User: The target is a bacterial high-potential iron-sulfur protein: MTDETSRRNVLRAGLGMLAGALIPARALAQQKIAQKLVQYQEKPKGPQECDNCLHFVPPASCKMVDGKINPKGWCQLYAPKPKS

The starting antibody Fv, numbered sequentially along each chain: VH: QVQLQQSGTELMRPGASVKISCKAFGYTFIIFGMNWMKQRPGQGLDWIGYIFPFNRDTTNNRKFKGKATLTVDRSSSTAYMELSSLTSEDSAVYYCARERPSIEDLDYWGQGTLVTVSA VL: DIVLTQSPTYLAVSLGQRATISCRASESVIDDGIVYLHWYQQKPGQPPKLLIYRADDLESGIPARFSGSGSRTDFTLTINPVETDDVATYYCQQAAGDPTTFGSGTKLEIK

Here is the predicted structure of the unmutated complex.
Amino acid sequence: MTDETSRRNVLRAGLGMLAGALIPARALAQQKIAQKLVQYQEKPKGPQECDNCLHFVPPASCKMVDGKINPKGWCQLYAPKPKS
Amino acid sequence: QVQLQQSGTELMRPGASVKISCKAFGYTFIIFGMNWMKQRPGQGLDWIGYIFPFNRDTTNNRKFKGKATLTVDRSSSTAYMELSSLTSEDSAVYYCARERPSIEDLDYWGQGTLVTVSA
Amino acid sequence: DIVLTQSPTYLAVSLGQRATISCRASESVIDDGIVYLHWYQQKPGQPPKLLIYRADDLESGIPARFSGSGSRTDFTLTINPVETDDVATYYCQQAAGDPTTFGSGTKLEIK
Repeated sequence: MTDETSRRNVLRAGLGMLAGALIPARALAQQKIAQKLVQYQEKPKGPQECDNCLHFVPPASCKMVDGKINPKGWCQLYAPKPKS
Repeated sequence: QVQLQQSGTELMRPGASVKISCKAFGYTFIIFGMNWMKQRPGQGLDWIGYIFPFNRDTTNNRKFKGKATLTVDRSSSTAYMELSSLTSEDSAVYYCARERPSIEDLDYWGQGTLVTVSA
Repeated sequence: DIVLTQSPTYLAVSLGQRATISCRASESVIDDGIVYLHWYQQKPGQPPKLLIYRADDLESGIPARFSGSGSRTDFTLTINPVETDDVATYYCQQAAGDPTTFGSGTKLEIK
């Protein structure tokens, strides 16, 4: 029996971490999500902002969203950092 | 605001198939995974599977392999689950629920769809 | 599959007192530093509602009398003080393994 792909692996493959050997869906999956699709904004949503988000990569980028982002911005994929 | 609205009650005969819908409102449908759960009356929750609408990739619980087929219509922001070859064991409430990336919790749930299979 | 064992199955607690619900996983639910253990409340005729994610993070809109703690395999949901609105069944869920699984549930009642 073949092992099924876990939920995390499906999300990772869909967001495109493979080096650029494949074109149709995988080429799209290799790119981060466009800011418009996640409704990115340059200001916080209440206490939520990119610099306290799990996905933030200092100084001005995101693991999931394409392009330069404002540390005080926000998008729909916001998740707070773990308490540790 | 974020809402998942499921299709209504299904009264079915053994051997038939049924397709349940889950329409998403208030968020960008394709960037969040969609999960399906089964719950028999007075019982716990079984995870059926997951679909990522962006690329339509799926992961199914082996327990439901061949029973449940997960699809999406991205243009209508709607997820579907089809149950085939129905038996009385398929009588349950079925839920869709949105998954947050990286957390993988289920932060918004549909209201549930009752499926009753009787001879 | 990761098995989640909840205890107790039934819990009766006086109004204003503390309720403690245990969830034990058959293997660690931590992956790459992230805890994939979540808690839900379900009232009859309603879908489950997320209470706590990643073991101890309170979901927006959930009262602060709900809290979570634990590590690796042993987790606790605490309700303090218990109110009448808390009469429900509580489920833990793990998303660390494939498939994701739920605990068998703990039914909370007021005695």

Reply: All structures and binding effects here are computed, and none is measured.

User: What is the predicted effect of VH T59V with VL D31G on binding?

Reply: None. VH Thr59 only brushes target Ser6 and Arg7, while VL Asp31 forms a salt bridge with target Arg8. The pose shifts and neither replacement holds a contact, suggesting that this bridge is dispensable. The starting design remains the reference, the best so far.

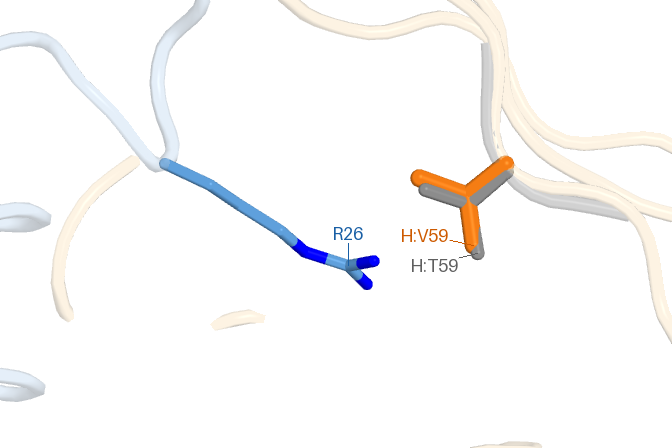
VH T59V near target Arg26, with the old binder overlaid on the new pose, the old side chain gray, the new orange and target residues blue. These views use one predicted model apiece and draw its polar contacts as dashes; a bond that most other predictions lack is treated as absent in the text.

User: Does VH T28Y with VH I103V make a better or a worse binder?

Reply: A far worse one, by prediction. In the reference, Thr28 in CDR-H1 hydrogen-bonds to target Gln76, and Ile103 in CDR-H3 packs against target Ala79. Tyrosine may be too bulky or valine too short, but the mutant has no reliable pose to tell us.

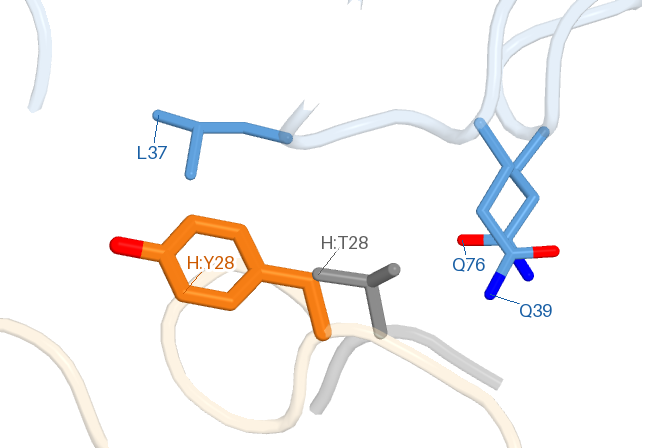
VH T28Y with target Leu37, Gln39 and Gln76.

User: If I introduce VH Y50V and VL Y53P, what happens to binding?

Reply: Predicted binding decreases. VH Tyr50 lies against target Arg7, and VL Tyr53, a framework residue, against target Pro80. Both rings are lost, and proline may also strain the backbone, though the new pose is too uncertain to say.

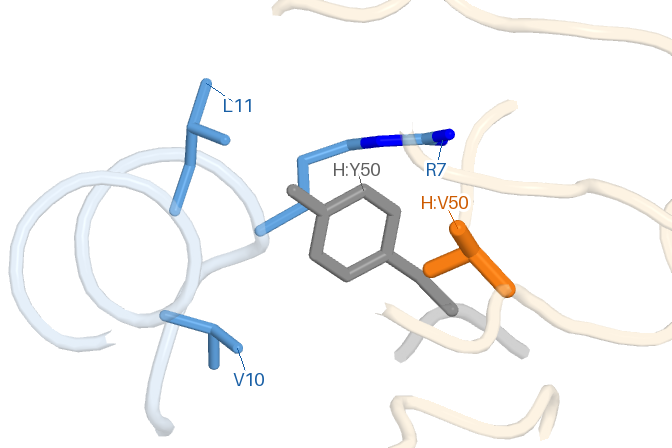
VH Y50V with target Arg7, Val10 and Leu11.

User: What would you expect VH S102V with VL D98N to do to binding strength?

Reply: Probably weaken it. VH Ser102 hydrogen-bonds to target His55, whereas valine only packs against it and target Leu54. VL position 98 grazes the target's N-terminus either way. VH Phe52 and Phe54 gain hydrophobic contacts, which apparently do not offset the lost hydroxyl or charge.

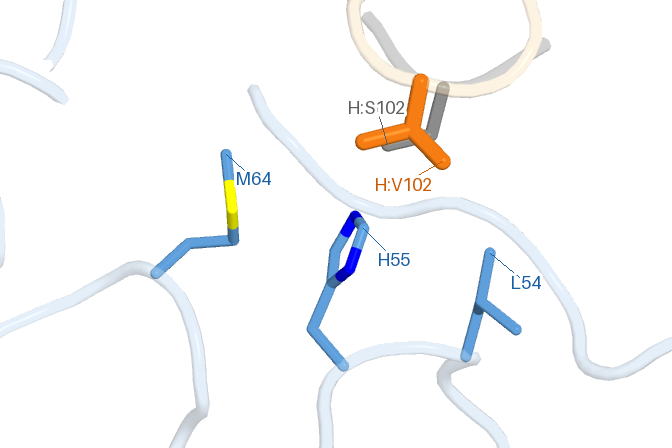
VH S102V with target Leu54, His55 and Met64.

User: Does VH E104R with VL G97Q enhance binding?

Reply: Yes, it enhances predicted binding, and this mutant becomes the reference. VH Glu104 forms salt bridges with target Arg7 and Arg8, but in the shifted pose Arg104 sits near target Arg8 and Arg26, where like charges should repel. VL position 97 has no steady contact before or after. These contacts do not explain the gain.

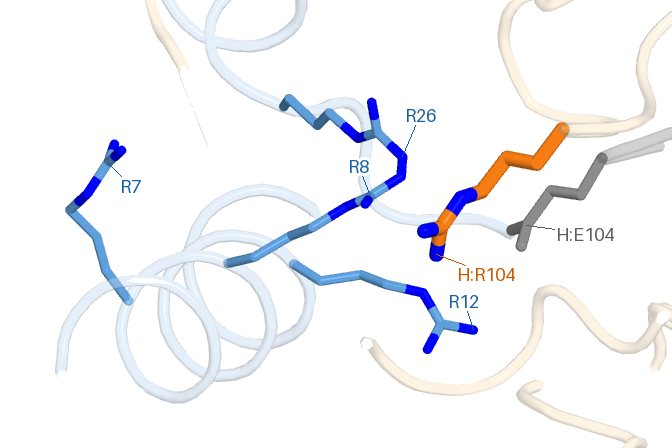
VH E104R with target Arg7, Arg8, Arg12 and Arg26.

User: Sum up the predicted effect of VH T59R with VL R54K.

Reply: A steep decline, with no dependable pose. VL Arg54 in CDR-L2 hydrogen-bonds to the backbone of target Pro80 and rests against target Pro82, and lysine may not reproduce that despite its matching charge. VH Thr59 only skims target Glu4 and Arg8, but arginine there adds positive charge near a basic stretch. Either change could be responsible.

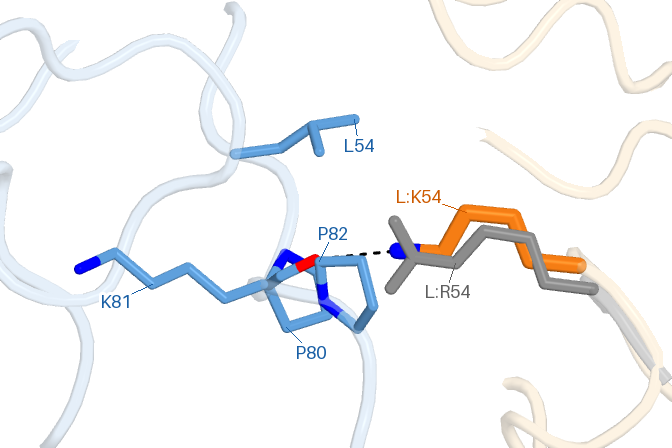
VL R54K with target Leu54, Pro80, Lys81 and Pro82.

User: Is the binder better or worse with VH Y27K and VL D98F?

Reply: Much worse, as modelled. The light touch of VH position 27 moves from target Gln76 to Gln39, and that of VL position 98 from target Arg26 to Glu4. The damage may be indirect: as the pose shifts, VH Thr28 loses its backbone hydrogen bond to target Gln76, VH Ile31 leaves that same residue, and VL Asp57 leaves target Lys83.

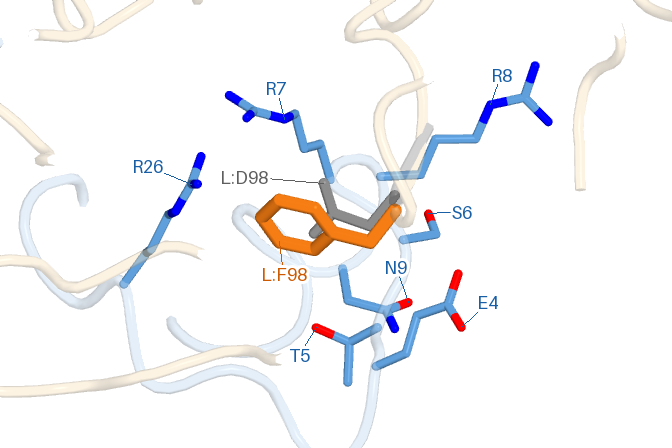
VL D98F with target Glu4 through Asn9 and Arg26.

User: Suppose I introduce VH F54Y and VL D32L. What happens?

Reply: Predicted binding stays put, so the reference stands. Either ring at VH position 54 only grazes target Gln31 and Leu37, and neither residue at VL position 32 holds a contact. The pose moves, but these peripheral changes seem to matter little.

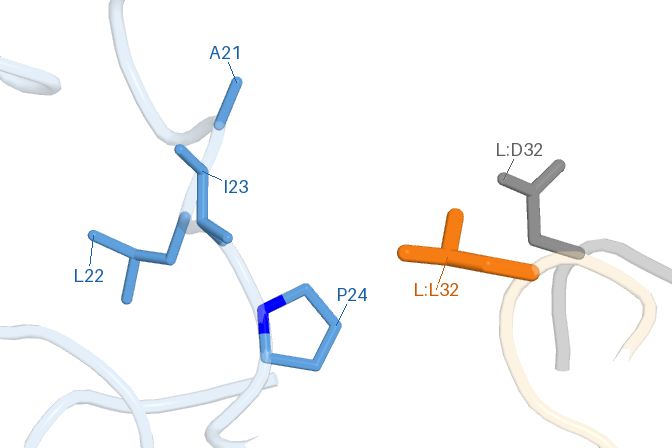
VL D32L with target Ala21, Leu22, Ile23 and Pro24.

User: What should VH E99Q with VL Y53F do to binding, if anything?

Reply: Probably nothing, so neither is kept. VH Gln99 gives up the salt bridge that Glu99 makes with target Arg26, and the shifted pose loses some packing on target Leu37 and Met64. The contacts do not show why this is tolerated. VL Phe53 still meets target Pro80, so the tyrosine hydroxyl looks unnecessary.

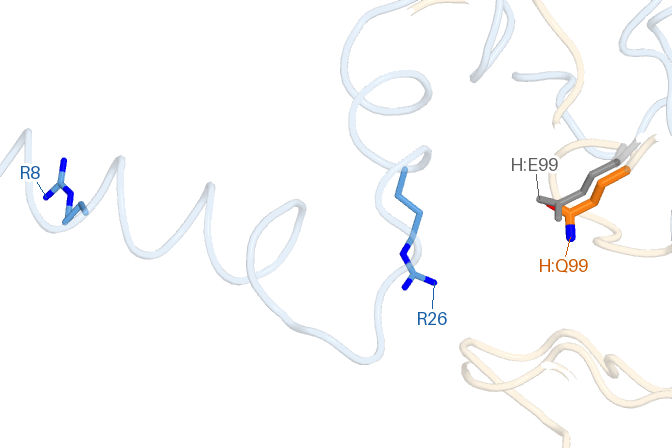
VH E99Q with target Arg8 and Arg26.

User: Do VH I103L and VL P99N improve binding?

Reply: No, they reduce predicted binding. VH Leu103 packs against target Ala79 as isoleucine does, and VL position 99 has no steady contact either way. However, VH Ile31 loses target Ile33 and Gln76, and VH Phe32 loses target Leu77, while CDR-H2 gains contacts with target Arg7, Leu11 and Gly14. That looks like a poor trade.

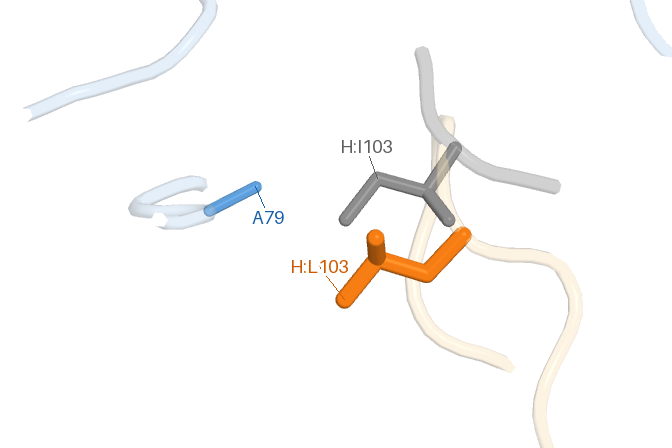
VH I103L with target Ala79.

User: What is predicted for VH F52Y, VH P101H and VL D31Y together?

Reply: Improvement. This mutant becomes the reference. VH His101 keeps proline's packing against target Met64 and Leu77, and VH Tyr52 just reaches target Ile33, where phenylalanine has no steady contact. VL position 31 trades a salt bridge with target Arg12 for a light touch on target Ile23. The shifted pose may fit these nonpolar surfaces better, but no single change can be credited.

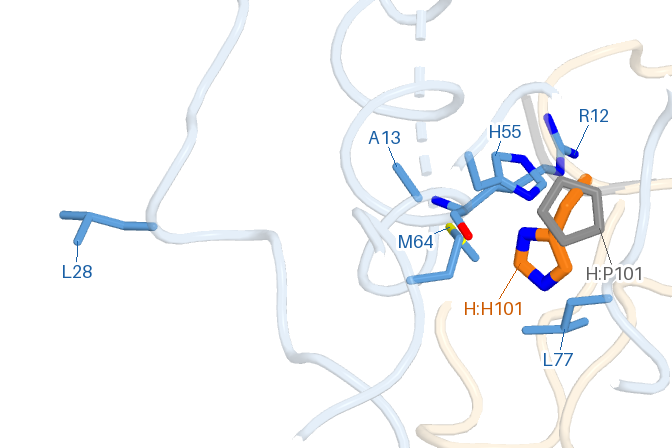
VH P101H with target Arg12, Ala13, Leu28, His55, Met64 and Leu77.

User: Does VH I31V with VH S102G give a better or a worse binder?

Reply: A better predicted binder, and the new reference. Val31 keeps target Ile33, Val38 and Leu77 but lets go of Gln76, and Gly102 forfeits serine's hydrogen bond to target His55. The smaller residues may let the loops settle differently: VH His101 gains a backbone hydrogen bond with His55, VH Phe54 packs against target Ile33, and VL Asp57 forms a salt bridge with target Lys83. VL Tyr53 loosens from target Pro80.

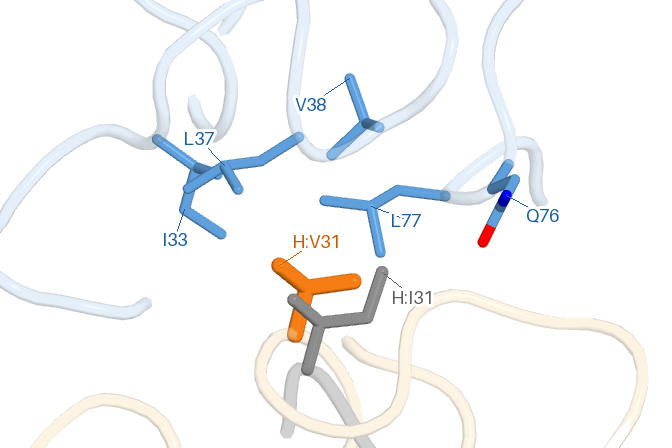
VH I31V with target Ile33, Leu37, Val38, Gln76 and Leu77.

User: If I add VH T28G, VH G102H and VL Y53W, what happens to binding?

Reply: It drops sharply in the prediction. VH Gly28 keeps a backbone hydrogen bond with target Gln76, but loses threonine's side-chain bond to it and its hold on target Leu37. VH His102 reaches well beyond glycine to engage target Ala27, His55 and Met64, while VH His101 loses its bond to His55. VL Trp53 restores packing on target Pro80. The losses plausibly outweigh these added contacts.

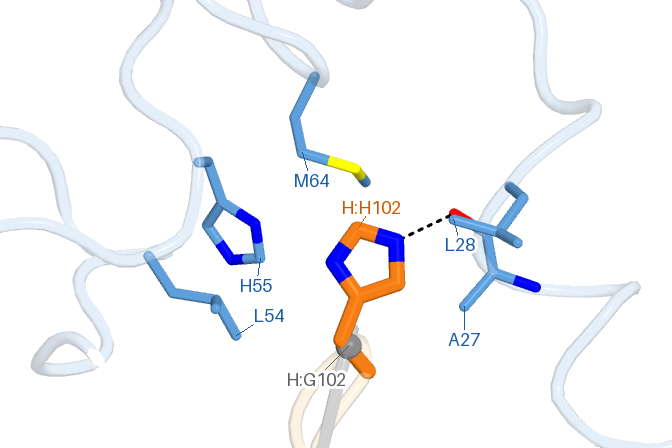
VH G102H with target Ala27, Leu28, Leu54, His55 and Met64.

User: What do you expect from VH F54R with VL Y31D?

Reply: Probably no real difference, so the reference stands. VH Phe54 packs against target Gln31 and Ile33; arginine keeps Ile33 and hydrogen-bonds to the backbone of target Gln31 and Lys32. VL Asp31 loses the packing that Tyr31 has in the reference with target Leu22 and Pro24. VH Glu99 gains a salt bridge with target Arg8 while VH His101 leaves target Leu77, so gains and losses may cancel.

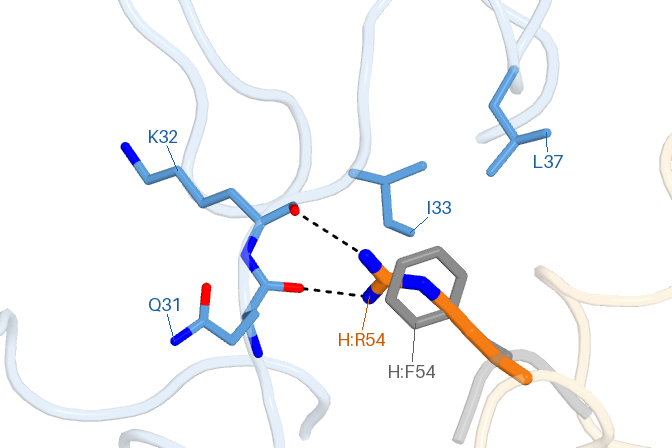
VH F54R with target Gln31, Lys32, Ile33 and Leu37.

User: Does combining VH F54V, VH G102S and VL Y31L enhance binding?

Reply: No, it lowers predicted binding. VH Val54 loses target Gln31 and Ile33, and VL Leu31 leaves target Leu22 and Pro24, merely brushing Arg12. VH Ser102 regains its hydrogen bond to target His55, but VH His101 loses its own. Removing both aromatic rings without gaining comparable contacts may be the cost.

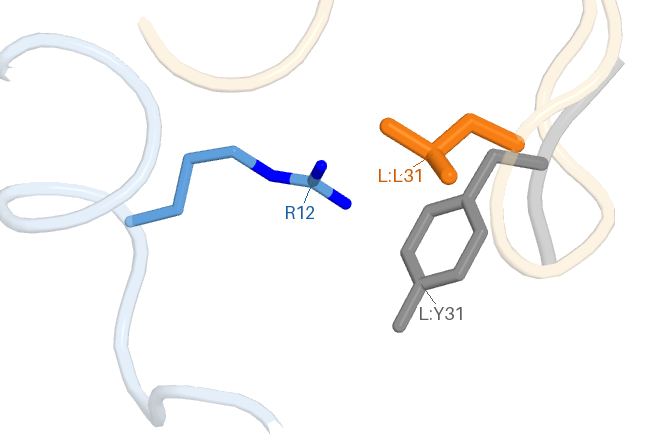
VL Y31L near target Arg12, with the old binder overlaid on the new pose.

User: Briefly, what is predicted for VH T28I, VH F54A and VH E99Q?

Reply: A large decline. Ile28 packs against target Gln39 and Gln76 and keeps the backbone hydrogen bond, but lacks threonine's hydroxyl, and both it and VH Ile30 lose target Leu37. Ala54 no longer reaches target Gln31 or Ile33, and Gln99 loses the salt bridge with target Arg26. E99Q is tolerated in an earlier mutant, which points tentatively to the other two changes.

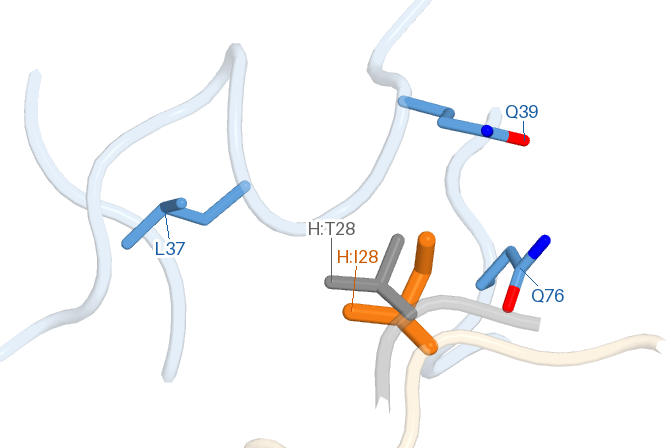
VH T28I with target Leu37, Gln39 and Gln76.

User: Which design is best overall?

Reply: The current reference, carrying VH I31V, F52Y, P101H, S102G and E104R with VL D31Y and G97Q. It has a confidently modelled interface and is predicted to bind far better than the start.

Its sequence is: VH: QVQLQQSGTELMRPGASVKISCKAFGYTFIVFGMNWMKQRPGQGLDWIGYIYPFNRDTTNNRKFKGKATLTVDRSSSTAYMELSSLTSEDSAVYYCARERHGIRDLDYWGQGTLVTVSA VL: DIVLTQSPTYLAVSLGQRATISCRASESVIYDGIVYLHWYQQKPGQPPKLLIYRADDLESGIPARFSGSGSRTDFTLTINPVETDDVATYYCQQAAQDPTTFGSGTKLEIK

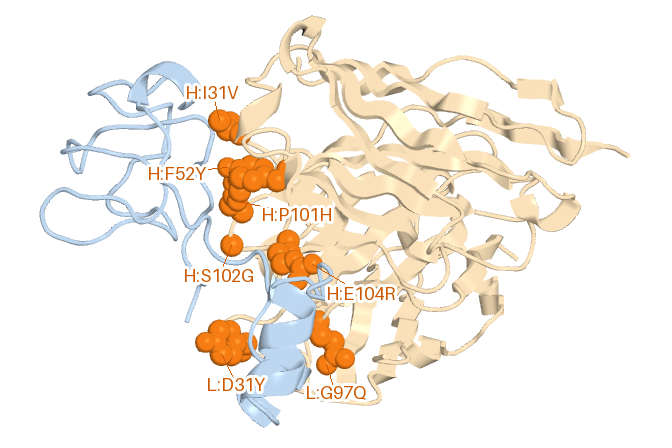
The whole final complex, with the target pale blue, the binder pale orange and side chains that differ from the start as orange spheres.

User: What does this target want from a binder?

Reply: The predictions favor a close fit to the target's Ile33, Leu37, Val38, Gln76 and Leu77. VH Thr28 supplies a small hydrogen-bonding side chain, and VH Ile30, Val31 and Phe32 supply nonpolar packing. Every mutant replacing Thr28 fares far worse, though each carries other changes. At VH position 54, an aromatic ring or a long arginine can reach target Gln31 and Ile33.

In CDR-H3, they favor His101 against target His55, Met64 and Leu77, a tiny Gly102 beside it, and Ile103 on target Ala79. VL Arg54, Asp56 and Asp57 hold the target's C-terminal stretch through backbone hydrogen bonds and a salt bridge to Lys83. Target Arg26 meets VH Tyr50, Glu99 and Arg104 and VL Asp98, but individual salt bridges to the target's arginines often appear expendable.

The predictions argue against replacing VH Thr28 or VL Arg54, putting bulk at VH position 102, shortening VH position 54, or gaining contacts near the target's N-terminus at the expense of the patch around its Gln76 and Leu77.